Side-chain changes in a nanobody against a Klebsiella phosphopantetheine-binding protein

The target, a phosphopantetheine-binding protein from Klebsiella pneumoniae or one domain of it: RALPQPDPEANRQQYVAPRNELEQTLAAIWAAVLNVQQVGLDDNFFELGGDSILSIQVVSRARQVGLHFSPRDLFQHQTVQTLAAVAT

The starting nanobody, the binder: EVQLVESGGGLVQPGGSLRLSCAASGRFTSSYIMGWFRQAPGQEREFVALIGPSGRRTDYSDSAKGRFTISRDNAKNTVYLQMNSLKPEDTGVYFCAAIDRRDMEELYWGQGTQVTVSS

The two are predicted to dock like this:
């Protein structure tokens, strides 16, 4: 039997709030694209249900607010904190 | 080295339909995610529709849902966007996009095709 993704409180990292405007913006974009209420700095995009299609949407929405990174950047930097460090 | 060539744009009245095509060539394979973006004057490119390599997974922007349909023909390396019930706010340059799902390195872009919806 497959184990479904348990509720976030059962086995996920504790929430770490965004520390600055860039991280807040990325977290909000991720939450909207992933259709989740809240994204913390250490949450993993793919563990929250992200995939290659959704990563392209993140890149597109980020560009609309002046943030530039590639889908590859998201695959290499899978948390808001690490992605924010390479975004331009 | 992926080349994408769009076609099918034009001038259409509100409520009309257009079908866009994008032929891929060069170092293109069926492993690519493909899609359509659009850019209105003075705005950044925005997502319209994406389609996975097999064609089974599709995703649409809120503005496209229910009116636009993305499809692909892997035998022809071509992706399509059927646009129905067109509105003036759909006006813009429509760009084909492709990225290799295996590495997700960079999006390749076509030259764009103009879609103008006006009475």

The site was a mostly helical surface where the target's hydrophobic Ile53, Ile56, Pro71 and Phe75 lay among polar Asp51, Ser52, Gln57, Ser60 and Arg72. The nanobody met it with all three CDR loops and framework Phe47. Numbering is sequential along each chain, not by an antibody scheme. All structures and effects were computed, and none was measured experimentally. Each mutant was made from and compared with the reference, the best design so far.

The first mutant combined G52S in CDR2 with D103T in CDR3. Binder Gly52 had grazed target Ile53, and Asp103 had grazed target Arg72. The pair was predicted to be beneficial and became the reference. The new serine stayed marginal and Thr103 made no lasting contact, but binder Asp59 now packed on target Ile53, and binder Arg101 hydrogen-bonded to target Ser52. The benefit may have been indirect, and neither change could be credited alone.

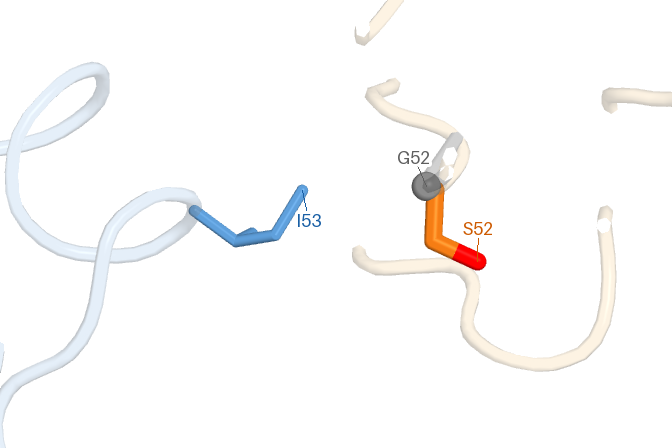
G52S beside target Ile53, with the old side chain gray, the new one orange and target residues blue. Dashes in these pictures mark polar contacts in a single prediction; a bond that most other predictions lack is treated as absent in the text.

L50F put an aromatic ring in place of CDR2 Leu50, which packed against target Ile53 and Ile56. The calculation strongly disfavored it. No reliable bound structure emerged, so there were no contacts to explain why.

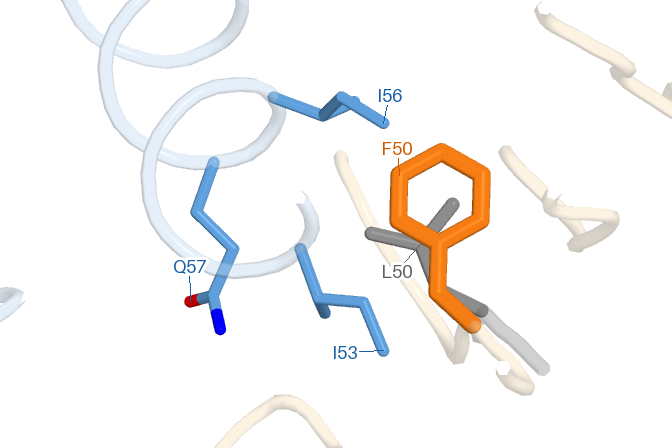
L50F with target Ile53, Ile56 and Gln57.

I33V shortened CDR1 Ile33, which rested on target Ser52, Ile53 and Ile56. This was predicted to be highly deleterious, leaving the binding mode uncertain. Valine is just one carbon smaller, suggesting that isoleucine's full reach mattered.

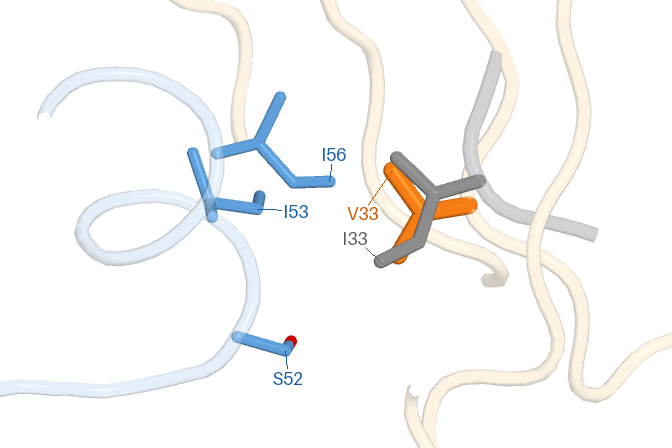
I33V with target Ser52, Ile53 and Ile56.

The next mutant paired L50H with L107Y. Binder Leu50 lay on the two target isoleucines, while CDR3 Leu107 only brushed target Ile56. It was strongly disfavored, with no dependable model of the complex. Polar histidine may have suited the hydrophobic patch poorly, though the tyrosine could also have been responsible.

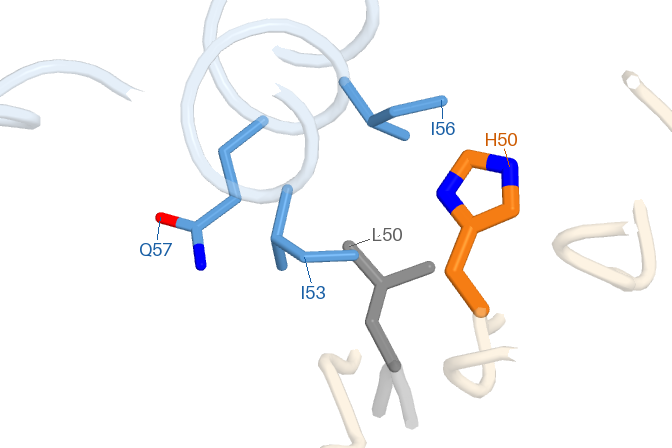
L50H with target Ile53, Ile56 and Gln57.

M104L replaced CDR3 Met104, which packed on target Ser52, Ile56, Pro71 and Phe75 and formed a backbone-to-backbone hydrogen bond with target Arg72. The predicted effect was severely deleterious, and the nanobody could not be placed reliably. Leucine is similarly hydrophobic but shorter and branched, so methionine's flexible reach probably mattered.

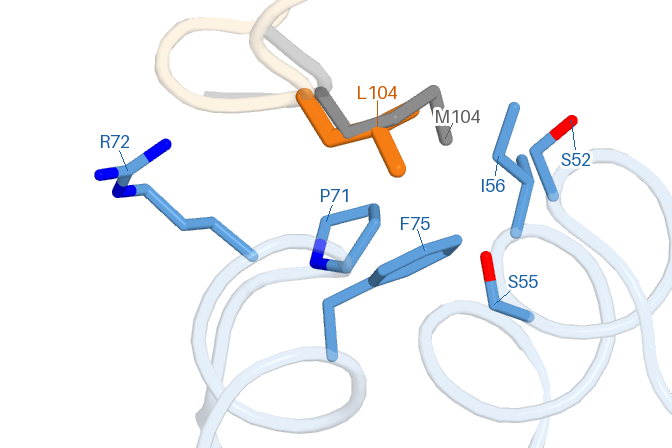
M104L among target Ser52, Ile56, Pro71, Arg72 and Phe75.

S52T and I99F came together. Binder Ser52 skimmed target Ile53, and CDR3 Ile99 packed on target Pro71. The calculation heavily disfavored the pair and settled on no clear arrangement. Both changes added bulk, and either might have crowded the interface.

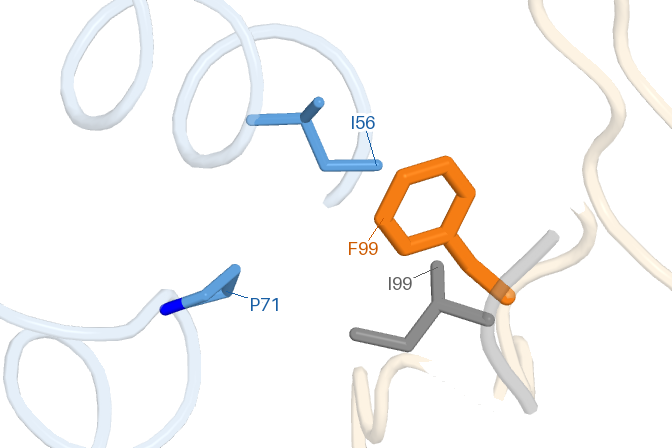
I99F with target Ile56 and Pro71.

R101E reversed the charge of CDR3 Arg101, which hydrogen-bonded to target Ser52. It was predicted to be beneficial and became the reference. Glu101 also hydrogen-bonded to that serine and now packed against it. The shorter side chain perhaps sat more snugly, and its carboxylate is a good acceptor for a hydroxyl.

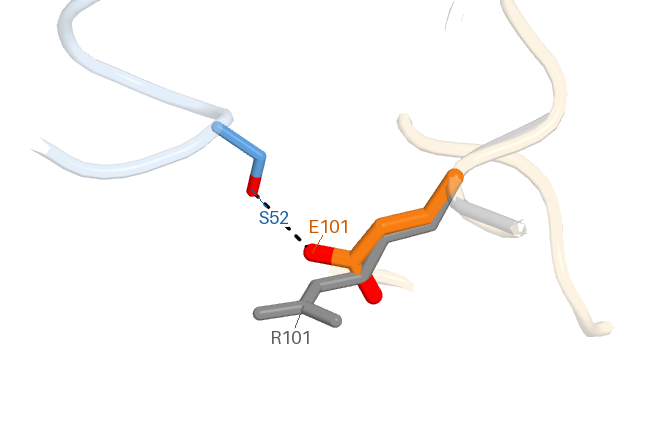
R101E beside target Ser52.

M104A cut binder Met104 to a methyl group, removing most of the side chain that lay against target Ser52, Ile56, Pro71 and Phe75. The calculation strongly disfavored it and gave no trustworthy complex. Together with the leucine result, this suggested a need for both length and shape.

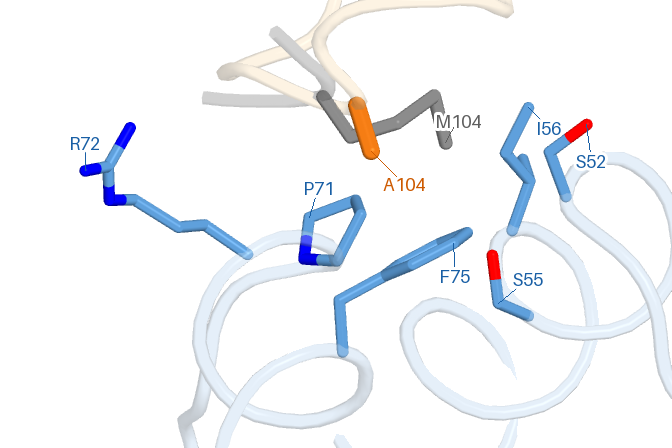
M104A among target Ser52, Ile56, Pro71, Arg72 and Phe75.

S52K introduced a long, charged side chain where binder Ser52 had made only glancing contact with target Ile53. It was predicted to be deleterious, although Lys52 did pack on Ile53. The added contact may not have repaid the cost of holding a flexible, charged residue beside a hydrophobic one.

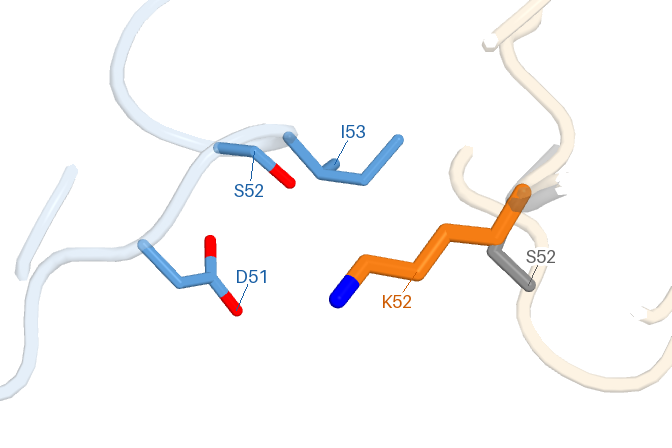
S52K with target Asp51, Ser52 and Ile53.

Another mutant joined L50I to D59Y in CDR2. Leu50 covered target Ile53 and Ile56, and Asp59 hydrogen-bonded to target Gln57. The pair was strongly disfavored. Ile50 still reached both isoleucines, while Tyr59 packed on target Ile53 and Leu54 without the hydrogen bond. Losing that bond was a plausible cause, but the altered branching at position 50 could have contributed.

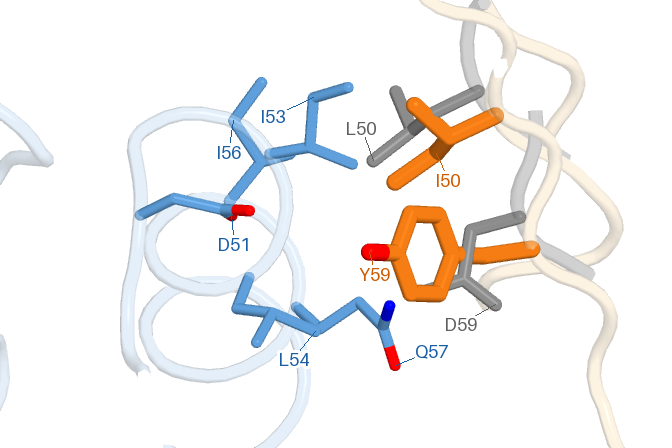
L50I and D59Y with target Asp51, Ile53, Leu54, Ile56 and Gln57.

I51L exchanged CDR2 Ile51, which had only a faint contact with target Ile53, for its isomer. The change was predicted to be neutral and was not kept. Leu51 remained just as peripheral, and binder Glu105 lost its packing on target Arg72 at no evident cost.

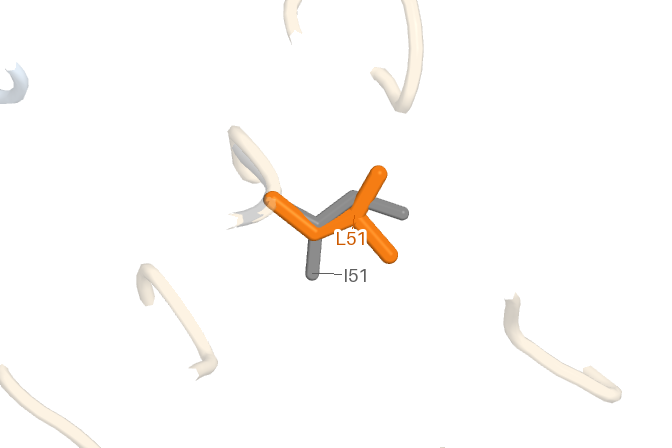
I51L, with no target residue near enough to be drawn.

R57K was combined with I99V. CDR2 Arg57 formed a salt bridge with target Asp51 and packed on target Ile53, while binder Ile99 leaned on target Pro71. The calculation disfavored this mutant. Lys57 preserved the arginine's contacts, but Val99 left Pro71 and merely grazed target Ile56. Lost packing was the likelier cause, though the changes were not separated.

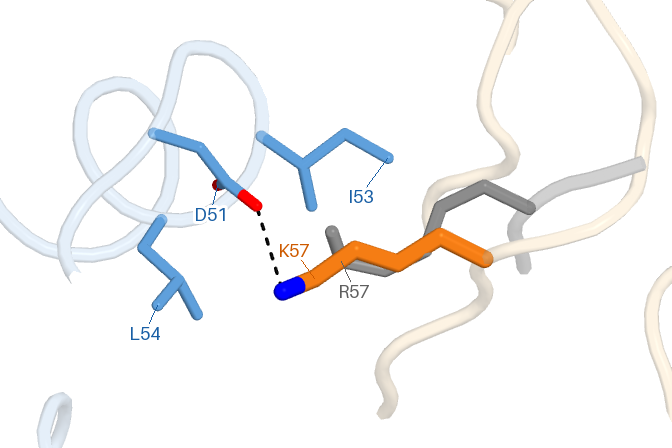
R57K with target Asp51, Ile53 and Leu54.

I33G and E105Y followed. Binder Ile33 packed on target Ser52, Ile53 and Ile56, and CDR3 Glu105 packed and formed a salt bridge with target Arg72. The prediction was highly deleterious, with no credible bound structure. Since even valine had fared badly at position 33, glycine may have been enough, obscuring any cost of removing the charge.

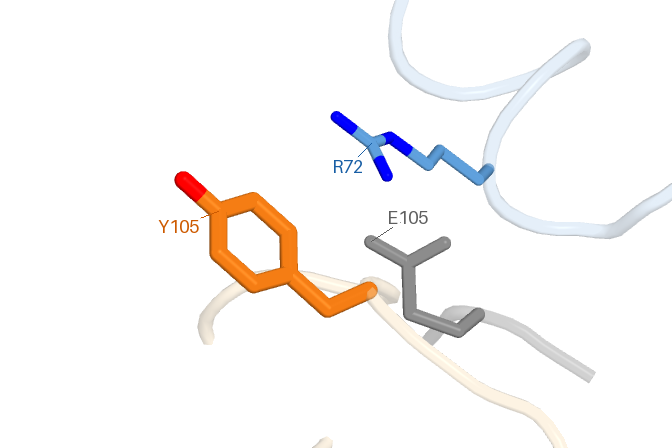
E105Y beside target Arg72.

S52V with M104F altered binder Ser52, at the edge of target Ile53, and Met104, set against target Ser52, Ile56, Pro71 and Phe75. This mutant was heavily disfavored, and its placement was unresolved. A rigid ring may have been another poor substitute for methionine, although the valine's role was unknown.

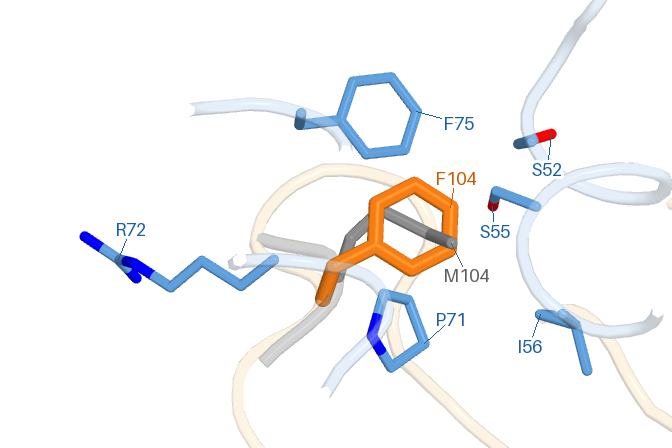
M104F among target Ser52, Ile56, Pro71, Arg72 and Phe75.

L50F was then made on the current reference, where binder Leu50 still packed on target Ile53 and Ile56. The calculation favored it, and it became the reference. Phe50 packed on Ile56, as did framework Phe37 and Phe47, and binder Arg45 gained a backbone hydrogen bond to target Gln64, while Met104 lost its packing on target Pro71. An aromatic cluster around Ile56 probably helped. Only R101E distinguished this mutant from the earlier L50F, so the reversal may have reflected either dependence on Glu101 or variability in the prediction.

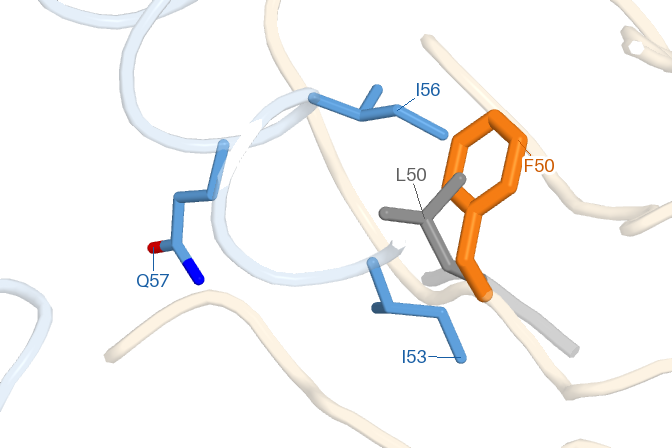
L50F with target Ile53, Ile56 and Gln57.

F50W was paired with E105L. Binder Phe50 sat on target Ile56, and Glu105 made its packing and ionic contacts with target Arg72. The pair was predicted to be severely deleterious and yielded no convincing complex. Tryptophan may have been too large, or the salt bridge may have been missed.

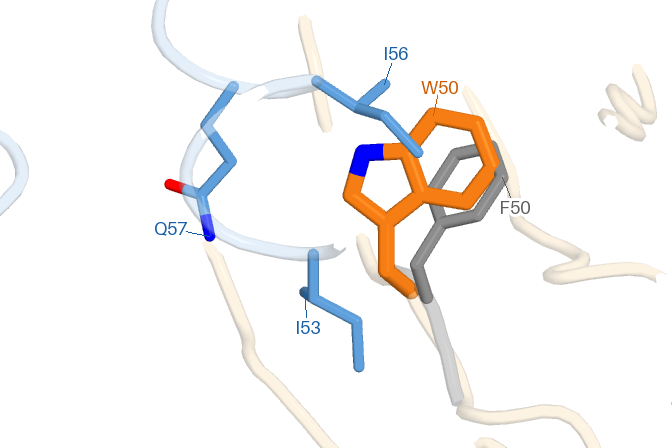
F50W with target Ile53, Ile56 and Gln57.

P53T and T58A changed CDR2 Pro53 and Thr58, neither of which touched the target consistently. This mutant was predicted to be beneficial and became the reference. The new residues made no stable contact either, and binder Arg57 stopped packing on target Ile53. The contacts did not explain the gain, though one or both changes might have adjusted the loop's shape.

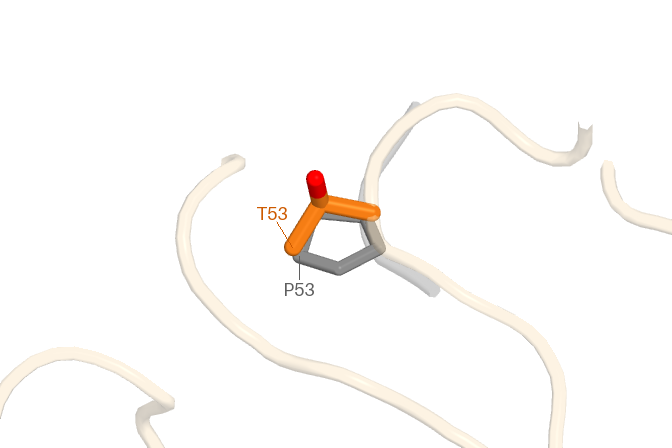
P53T, with no target residue within drawing range.

F50V shrank binder Phe50, which by now packed on both target Ile53 and Ile56. The calculation strongly disfavored it. Val50 reached only Ile53, and although binder Arg57 regained that residue, Phe37 lost its packing on target Ser60 and Phe47 its packing on Ile56. Valine was probably too short to support the cluster.

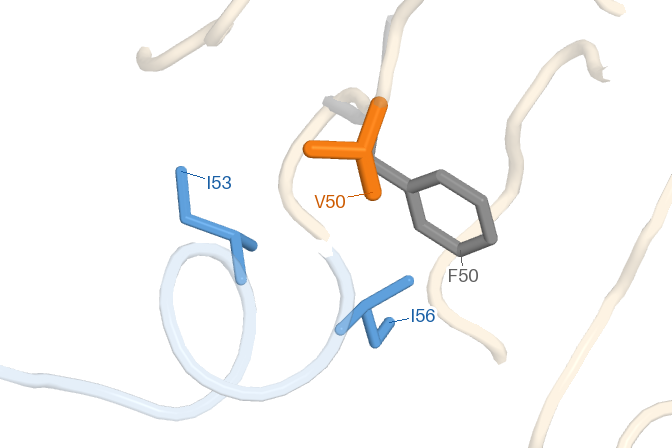
F50V with target Ile53 and Ile56.

The best design overall carried L50F, G52S, P53T, T58A, R101E and D103T. It was strongly favored over the start, and its interface was predicted with confidence.

Its sequence: EVQLVESGGGLVQPGGSLRLSCAASGRFTSSYIMGWFRQAPGQEREFVAFISTSGRRADYSDSAKGRFTISRDNAKNTVYLQMNSLKPEDTGVYFCAAIDERTMEELYWGQGTQVTVSS

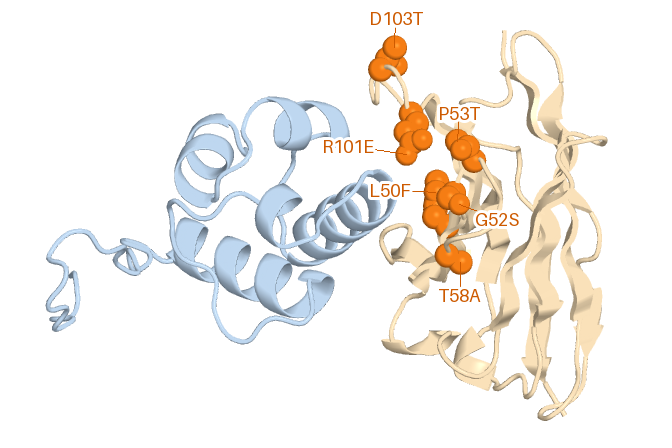
The final complex, with the target pale blue, the binder pale orange and side chains that differ from the start as orange spheres.

The predictions favored a closely fitted hydrophobic core around target Ile53 and Ile56, built from binder Ile33, Phe37, Phe47 and Phe50, with a long, flexible Met104 extending to target Pro71 and Phe75. Position 50 called for a sizable hydrophobic residue, with phenylalanine preferred only once Glu101 was present.

Around this core, the favored design paired binder Arg57 with target Asp51 and binder Asp62 with target Arg61 in salt bridges. Binder Asp59 hydrogen-bonded to target Gln57, and Glu101 to target Ser52, where glutamate was preferred to arginine. Binder Glu105 packed on target Arg72, and backbone hydrogen bonds tied the nanobody to target Ser60, Gln64 and Arg72.

The predictions argued most clearly against shortening binder Ile33, replacing Met104, shrinking position 50 to valine or putting lysine at binder position 52. Ile99, Asp59 and Glu105 also seemed best left alone, although they were altered only alongside other changes.